The target is methylated-DNA--[protein]-cysteine S-methyltransferase from Paracholeplasma.

Target sequence: MNTLVIDTAFGHVKIKSDGSSITHLDLTNEALTPPSNDPLLETCAKEITRYFNGEKVNFSVPLKPIGTPFQQCVWDALTRIPYGETRSYQDIAIAIGNQDAVRAVGGAVNKNPIMIIIPCHRVIGKDGSLVGFYGGLELKTRLLNLEGHHYGL

Starting minibinder: DEEEEEIIDKIIDILDQIIIIIMKILKILQKRLEEMSDEGDSYDSKSEISRIIDILWDILMMLDDLLDELMERRQKLRSQ

Every structure and outcome here comes from prediction, and no affinity has been measured.

## Design 1: Asp64 and Asp68

The starting binder is our first template, the design to beat. On its second helix, glutamate goes in place of both Asp64, which hydrogen-bonds to target Thr68, and Asp68, which hydrogen-bonds to target Gln71 and forms a salt bridge with target Lys111. Put simply, the binder is predicted to stick about as tightly as before.

Both glutamates keep these bonds, Glu64 also reaches target Phe70, and binder Trp57 gains target Ala104. The same acidic group on a longer arm apparently does the same job. The template is unchanged.

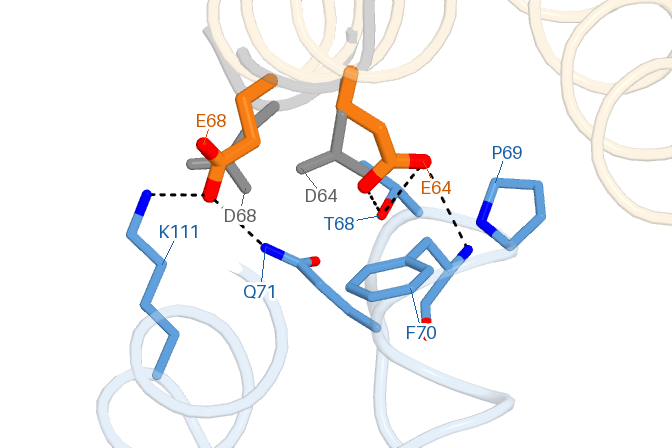
Glutamates at binder positions 64 and 68 (old side chains gray, new orange) near target Thr68, Phe70, Gln71 and Lys111 (blue). The close-ups each come from a single predicted structure, whose polar contacts are dashed; some don't hold up in repeat predictions, and the text doesn't count them.

## Design 2: Ile19, Leu67, Asp68 and Met71

The edits are phenylalanine in place of Ile19, methionine of Leu67, asparagine of Asp68 and phenylalanine of Met71. The old residues touch target Pro69, Thr68, Gln71 with Lys111, and Gly67, respectively. With these edits, affinity will probably fall sharply.

No reliable complex emerges. The two rings may crowd the surface, but four simultaneous edits leave the cause open.

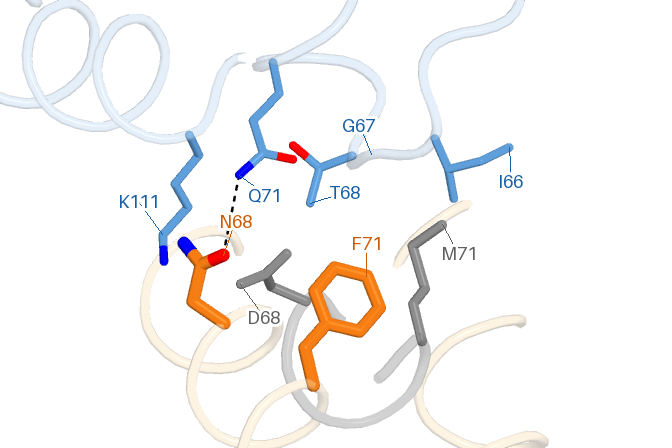
Binder Asn68 and Phe71 near target Gly67, Thr68, Gln71 and Lys111.

## Design 3: Met23 and Leu67

Histidine goes in place of Met23, which lies on the first helix against target Pro69, Phe70 and Cys73. Glutamine replaces Leu67, beside target Thr68. Compared with the template, the pair is predicted to reduce affinity greatly.

The binder's placement becomes uncertain. Both edits make a nonpolar contact polar, and a rigid histidine may fit poorly where methionine can bend.

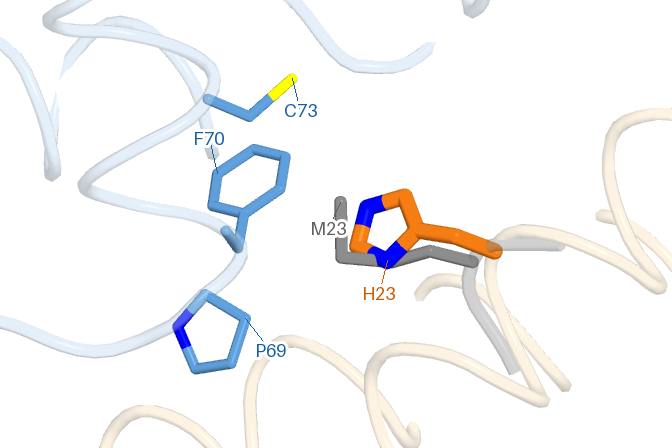
Binder His23, overlaid on the template's pose, near target Pro69, Phe70 and Cys73.

## Design 4: Ser47 and Glu72

On the second helix, glutamate goes in place of Ser47 and arginine in place of Glu72. Neither old residue steadily touches the target. In short, the binder is expected to hold on more tightly, and this becomes the template.

Glu47 makes no steady contact either, while Arg72 sits near the like charge of target Lys111. Binder Met71 gains target Thr68, but the contacts do not really explain the improvement.

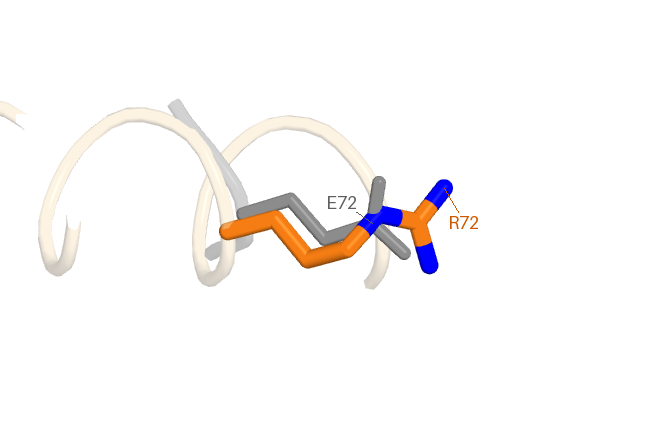
Arginine in place of binder Glu72, with no target residue close enough to draw.

## Design 5: Met23, Glu34, Leu67 and Asp68

Tryptophan goes in place of Met23, at the target's Pro69, Phe70 and Cys73 patch, and histidine in place of Glu34, which grazes target Gln99. Glutamines replace Leu67 and Asp68, the partners of target Thr68, Gln71 and Lys111. Given these edits, affinity will probably drop steeply.

There is no dependable structure to inspect. Tryptophan may be too large for methionine's place, though the other edits could contribute.

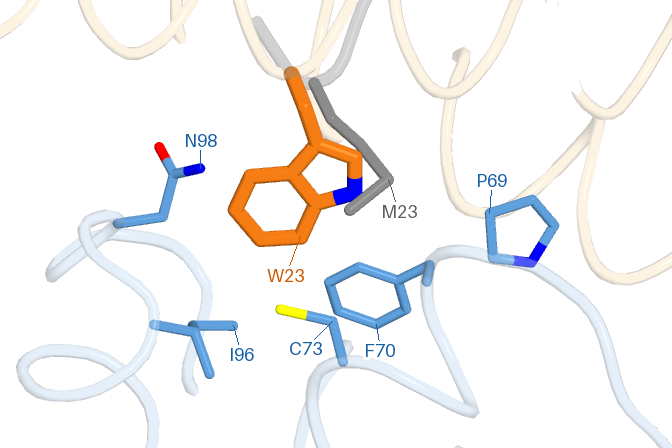
Binder Trp23, overlaid on the template's pose, near target Pro69, Phe70, Cys73 and Ile96.

## Design 6: Asp64 and Asp68

Tyrosine goes in place of Asp64 and asparagine in place of Asp68, the acids bonded to target Thr68, Gln71 and Lys111. Against the template, these edits are predicted to weaken binding severely.

No convincing arrangement is found. Two charges disappear together, and tyrosine's bulk may also prevent the close hydrogen bond to target Thr68.

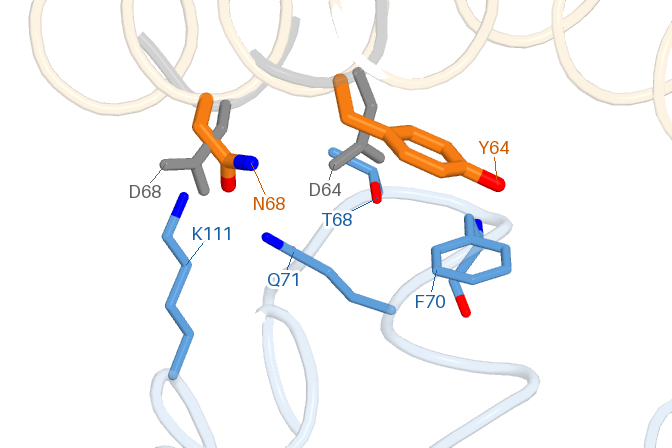
Binder Tyr64 and Asn68, overlaid on the template's pose, near target Thr68, Gln71 and Lys111.

## Design 7: Met71 and Gln75

Isoleucine goes in place of Met71, which rests on target Gly67 and Thr68, and glutamate in place of Gln75, which has no steady partner. Simply put, the modelled binder sticks more tightly, and both edits join the template.

Ile71 keeps methionine's contacts, and Glu75 now lies against target Ile66. Broader coverage of this target loop may help, as may the less flexible isoleucine.

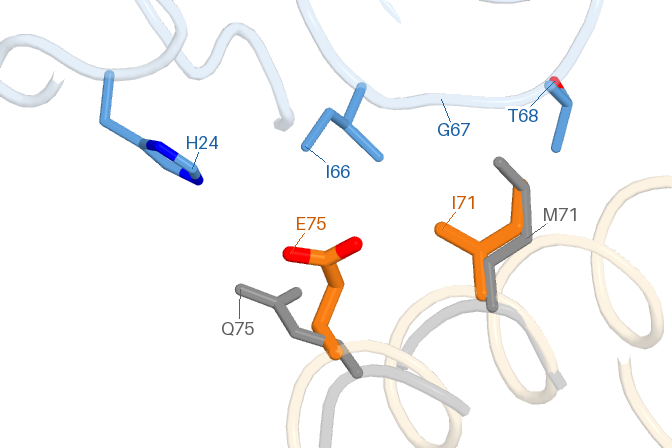
Binder Ile71 and Glu75 near target Ile66, Gly67 and Thr68.

## Design 8: Ile19 and Met61

Tyrosine goes in place of Ile19, which touches target Pro69, and valine in place of Met61, which touches target Phe70 and Ala104. With this pair, affinity will probably decrease a great deal.

The prediction cannot place the binder securely. Tyrosine may overfill one spot while the short valine leaves a gap at the other.

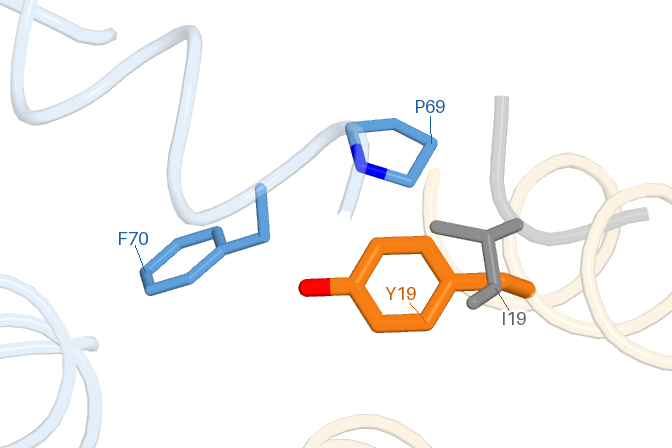
Binder Tyr19 near target Pro69 and Phe70.

## Design 9: Leu26, Asp64, Asp68 and Glu75

Phenylalanine goes in place of Leu26, which brushes target Asn98. Threonine replaces Asp64, asparagine Asp68 and glutamine Glu75, at contacts with target Thr68, Gln71, Lys111 and Ile66. Relative to the template, the set is predicted to reduce affinity sharply.

No trustworthy complex results. Removing three acids together may disrupt the second helix's polar contacts, but no single edit can be blamed.

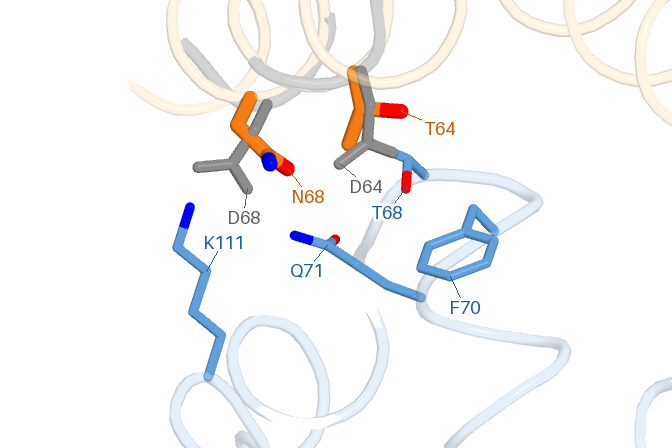
Binder Thr64 and Asn68, overlaid on the template's pose, near target Thr68, Gln71 and Lys111.

## Design 10: Ile20 and Glu75

Leucine goes in place of Ile20, against target Pro69, and proline in place of Glu75, against target Ile66. Put plainly, the binder is predicted to stick less tightly.

Leu20 keeps its contact, but Pro75 loses its own. Proline lacks the backbone hydrogen a helix needs, making it the likelier cause.

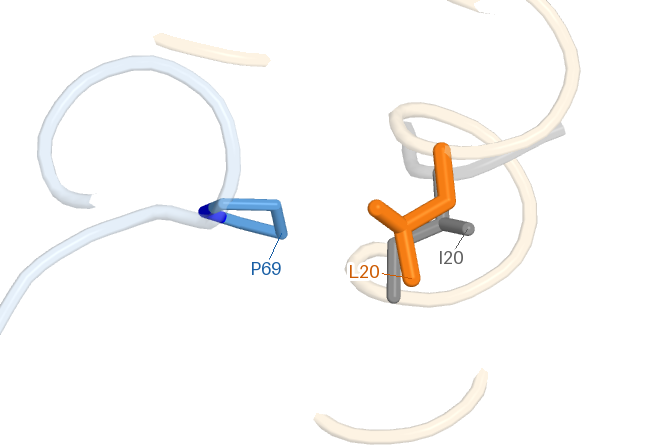
Binder Leu20 beside target Pro69.

## Design 11: Asp16 and Leu26

Glutamate goes in place of Asp16, which touches target Pro69, and methionine in place of Leu26, at the fringe of target Asn98. After these edits, affinity will probably stay put.

Both contacts persist, presumably because each replacement resembles the original. The template stays.

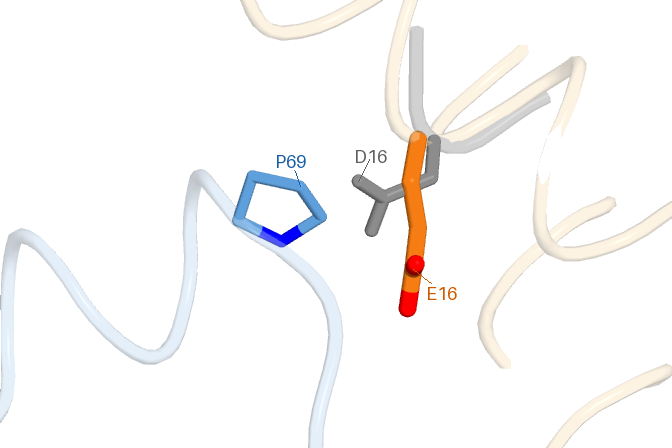
Binder Glu16 beside target Pro69.

## Design 12: Leu67 and Asp68

Lysine goes in place of Leu67, beside target Thr68, and arginine in place of Asp68, the partner of target Gln71 and Lys111. Compared with the template, the pair is predicted to cut affinity drastically.

The binding arrangement is no longer credible. Two long, positive side chains near target Lys111 could bring both repulsion and crowding.

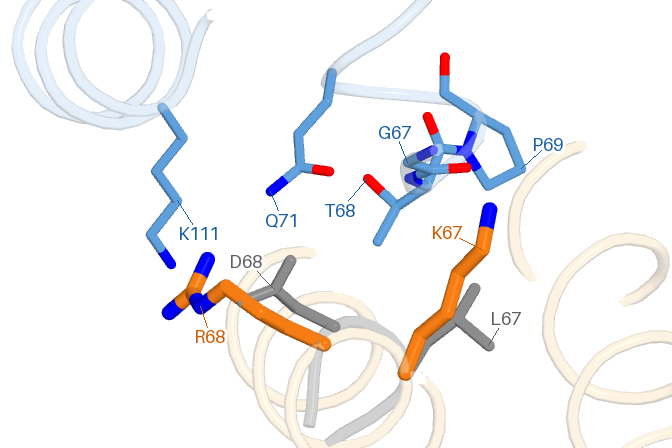
Binder Lys67 and Arg68, overlaid on the template's pose, near target Thr68, Gln71 and Lys111.

## Design 13: Asp64 and Leu67

Asparagine goes in place of Asp64 and glutamine in place of Leu67, both neighbors of target Thr68. In short, the binder is expected to grip less tightly.

Asn64 keeps the hydrogen bond and adds target Phe70, while Gln67 still touches target Thr68, so the contacts do not explain the decline. Gln67 is evidently compatible with a complex, which suggests it did not alone cause the larger losses in designs 3 and 5.

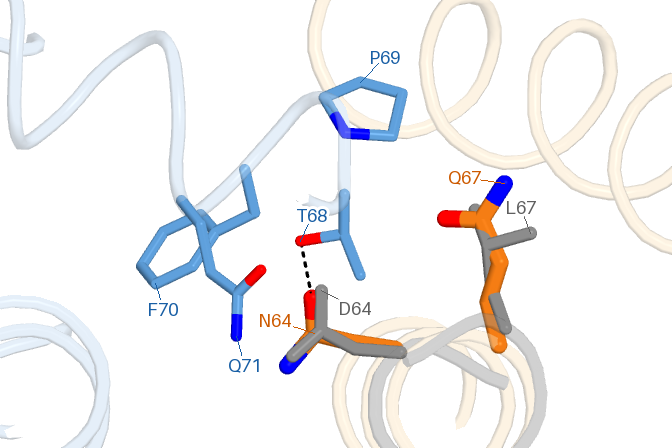
Binder Asn64 and Gln67 near target Thr68 and Phe70.

## Design 14: Ile19, Glu34, Asp64 and Glu75

The edits are leucine in place of Ile19, aspartate of Glu34, serine of Asp64 and tyrosine of Glu75. The old residues meet target Pro69, Gln99 (faintly), Thr68 and Ile66, respectively. With all four, affinity will probably fall a long way.

No reliable structure emerges. Serine may be too short to bond to target Thr68, although the other edits cloud that reading.

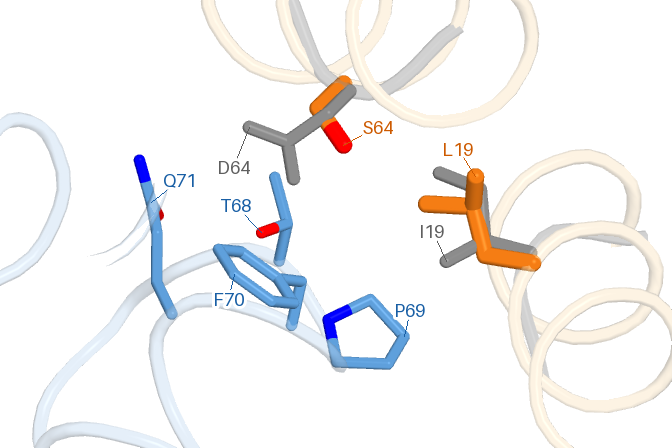
Binder Leu19 and Ser64, overlaid on the template's pose, near target Thr68 and Pro69.

## Design 15: Ile11, Gln30, Leu67 and Asp68

Arginines go in place of Ile11, which has no steady contact, and Gln30, which touches target Gln99. Alanine replaces Leu67, beside target Thr68, and threonine replaces Asp68, the partner of target Gln71 and Lys111. Against the template, the set is predicted to enhance affinity, and all four edits carry forward.

Arg30 keeps target Gln99 and adds a salt bridge to target Asp100, a plausible source of the gain. Arg11 has no steady partner, and Ala67 only skims the target. The binder's new Thr68 hydrogen-bonds to target Gln71, as binder Asp64 now does too. The bridge to target Lys111 is gone, so it is dispensable in this combination.

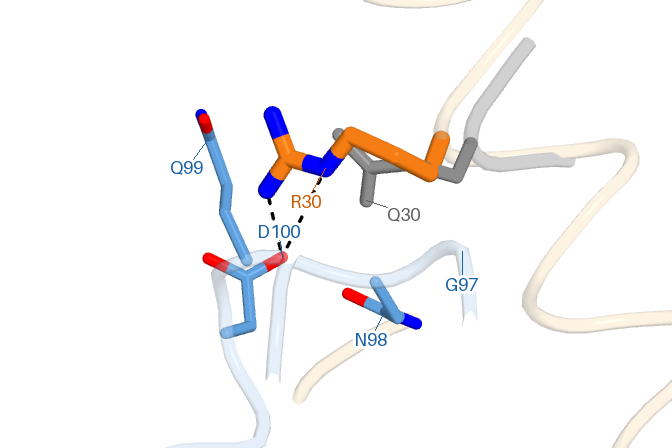
Binder Arg30 near target Gln99 and Asp100.

## Design 16: Asp16 and Ile49

Serine goes in place of Asp16, against target Pro69, and threonine in place of Ile49, which makes no lasting contact. Put simply, predicted binding is much as before, and the template stands.

Ser16 still touches the proline and Thr49 remains uninvolved. Position 16 apparently needs no negative charge.

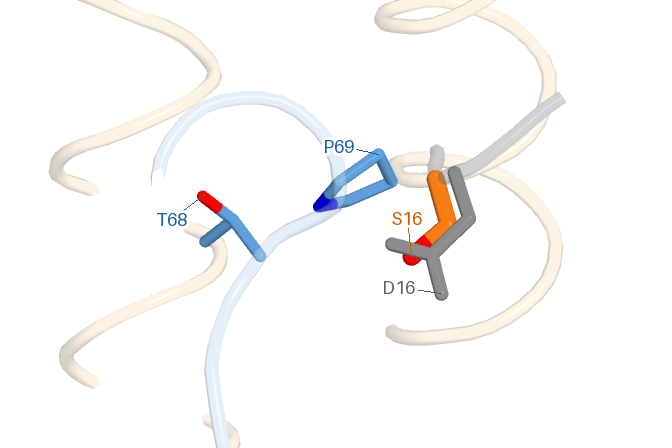
Binder Ser16 near target Thr68 and Pro69.

## Design 17: Asp16 and Ile71

Lysine goes in place of Asp16, beside target Pro69, and arginine in place of Ile71, on target Gly67 and Thr68. With these edits, affinity will probably decrease steeply.

The binder cannot be placed with confidence. Arginine may suit isoleucine's close contact poorly, or position 16, which accepts glutamate and serine, may reject a positive charge.

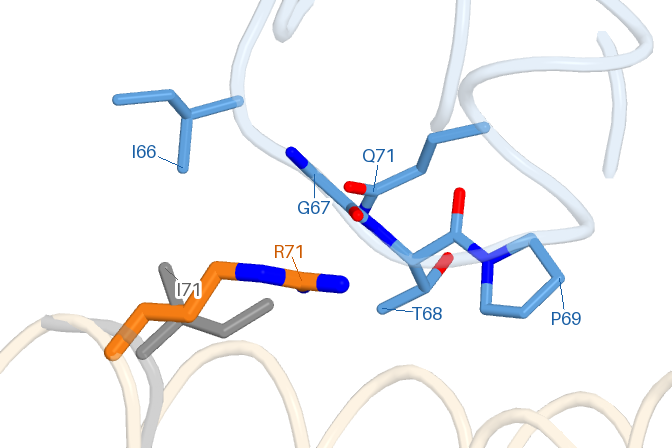
Binder Arg71, overlaid on the template's pose, near target Ile66, Gly67 and Thr68.

## Design 18: Ile7 and Ile55

Arginine goes in place of Ile7 and methionine in place of Ile55, neither in steady contact with the target. Compared with the template, the pair is predicted to preserve affinity.

Neither new residue engages the target, which probably explains the small effect, although binder Met61 loses target Phe70. These edits are not kept.

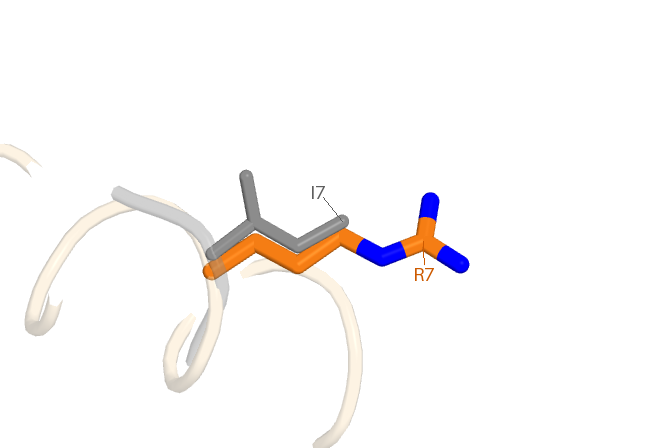
Arginine in place of binder Ile7, with no target residue close enough to draw.

## What the target wants

The best overall is design 15, which includes the edits of designs 4 and 7 and is predicted to bind far better than the starting binder.

Final sequence: DEEEEEIIDKRIDILDQIIIIIMKILKILRKRLEEMSDEGDSYDSKEEISRIIDILWDILMMLDDLATELIRRREKLRSQ

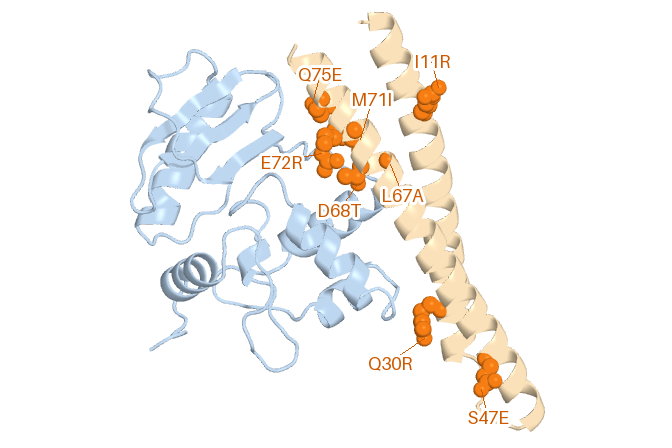
The final complex, with the target pale blue, the binder pale orange and side chains that differ from the start as orange spheres.

The predictions favor a nonpolar center, with binder Ile19, Ile20, Met23, Trp57 and Met61 covering the target's helical Pro69, Phe70, Cys73 and Ala104. Along the neighboring target loop, they favor isoleucine at binder position 71 and glutamate at 75, with room for alanine at 67.

For polar contacts, they favor an acid at binder position 64 for target Thr68, an acid or threonine at 68 for target Gln71, and arginine at 30 for target Asp100. Binder position 16 accepts aspartate, glutamate or serine.

They disfavor rings at binder positions 19, 23 and 71, removing the acid at 64, long positive side chains at 67, 68 and 71, and proline at 75. Each warning comes from combined edits, so none convicts a single residue.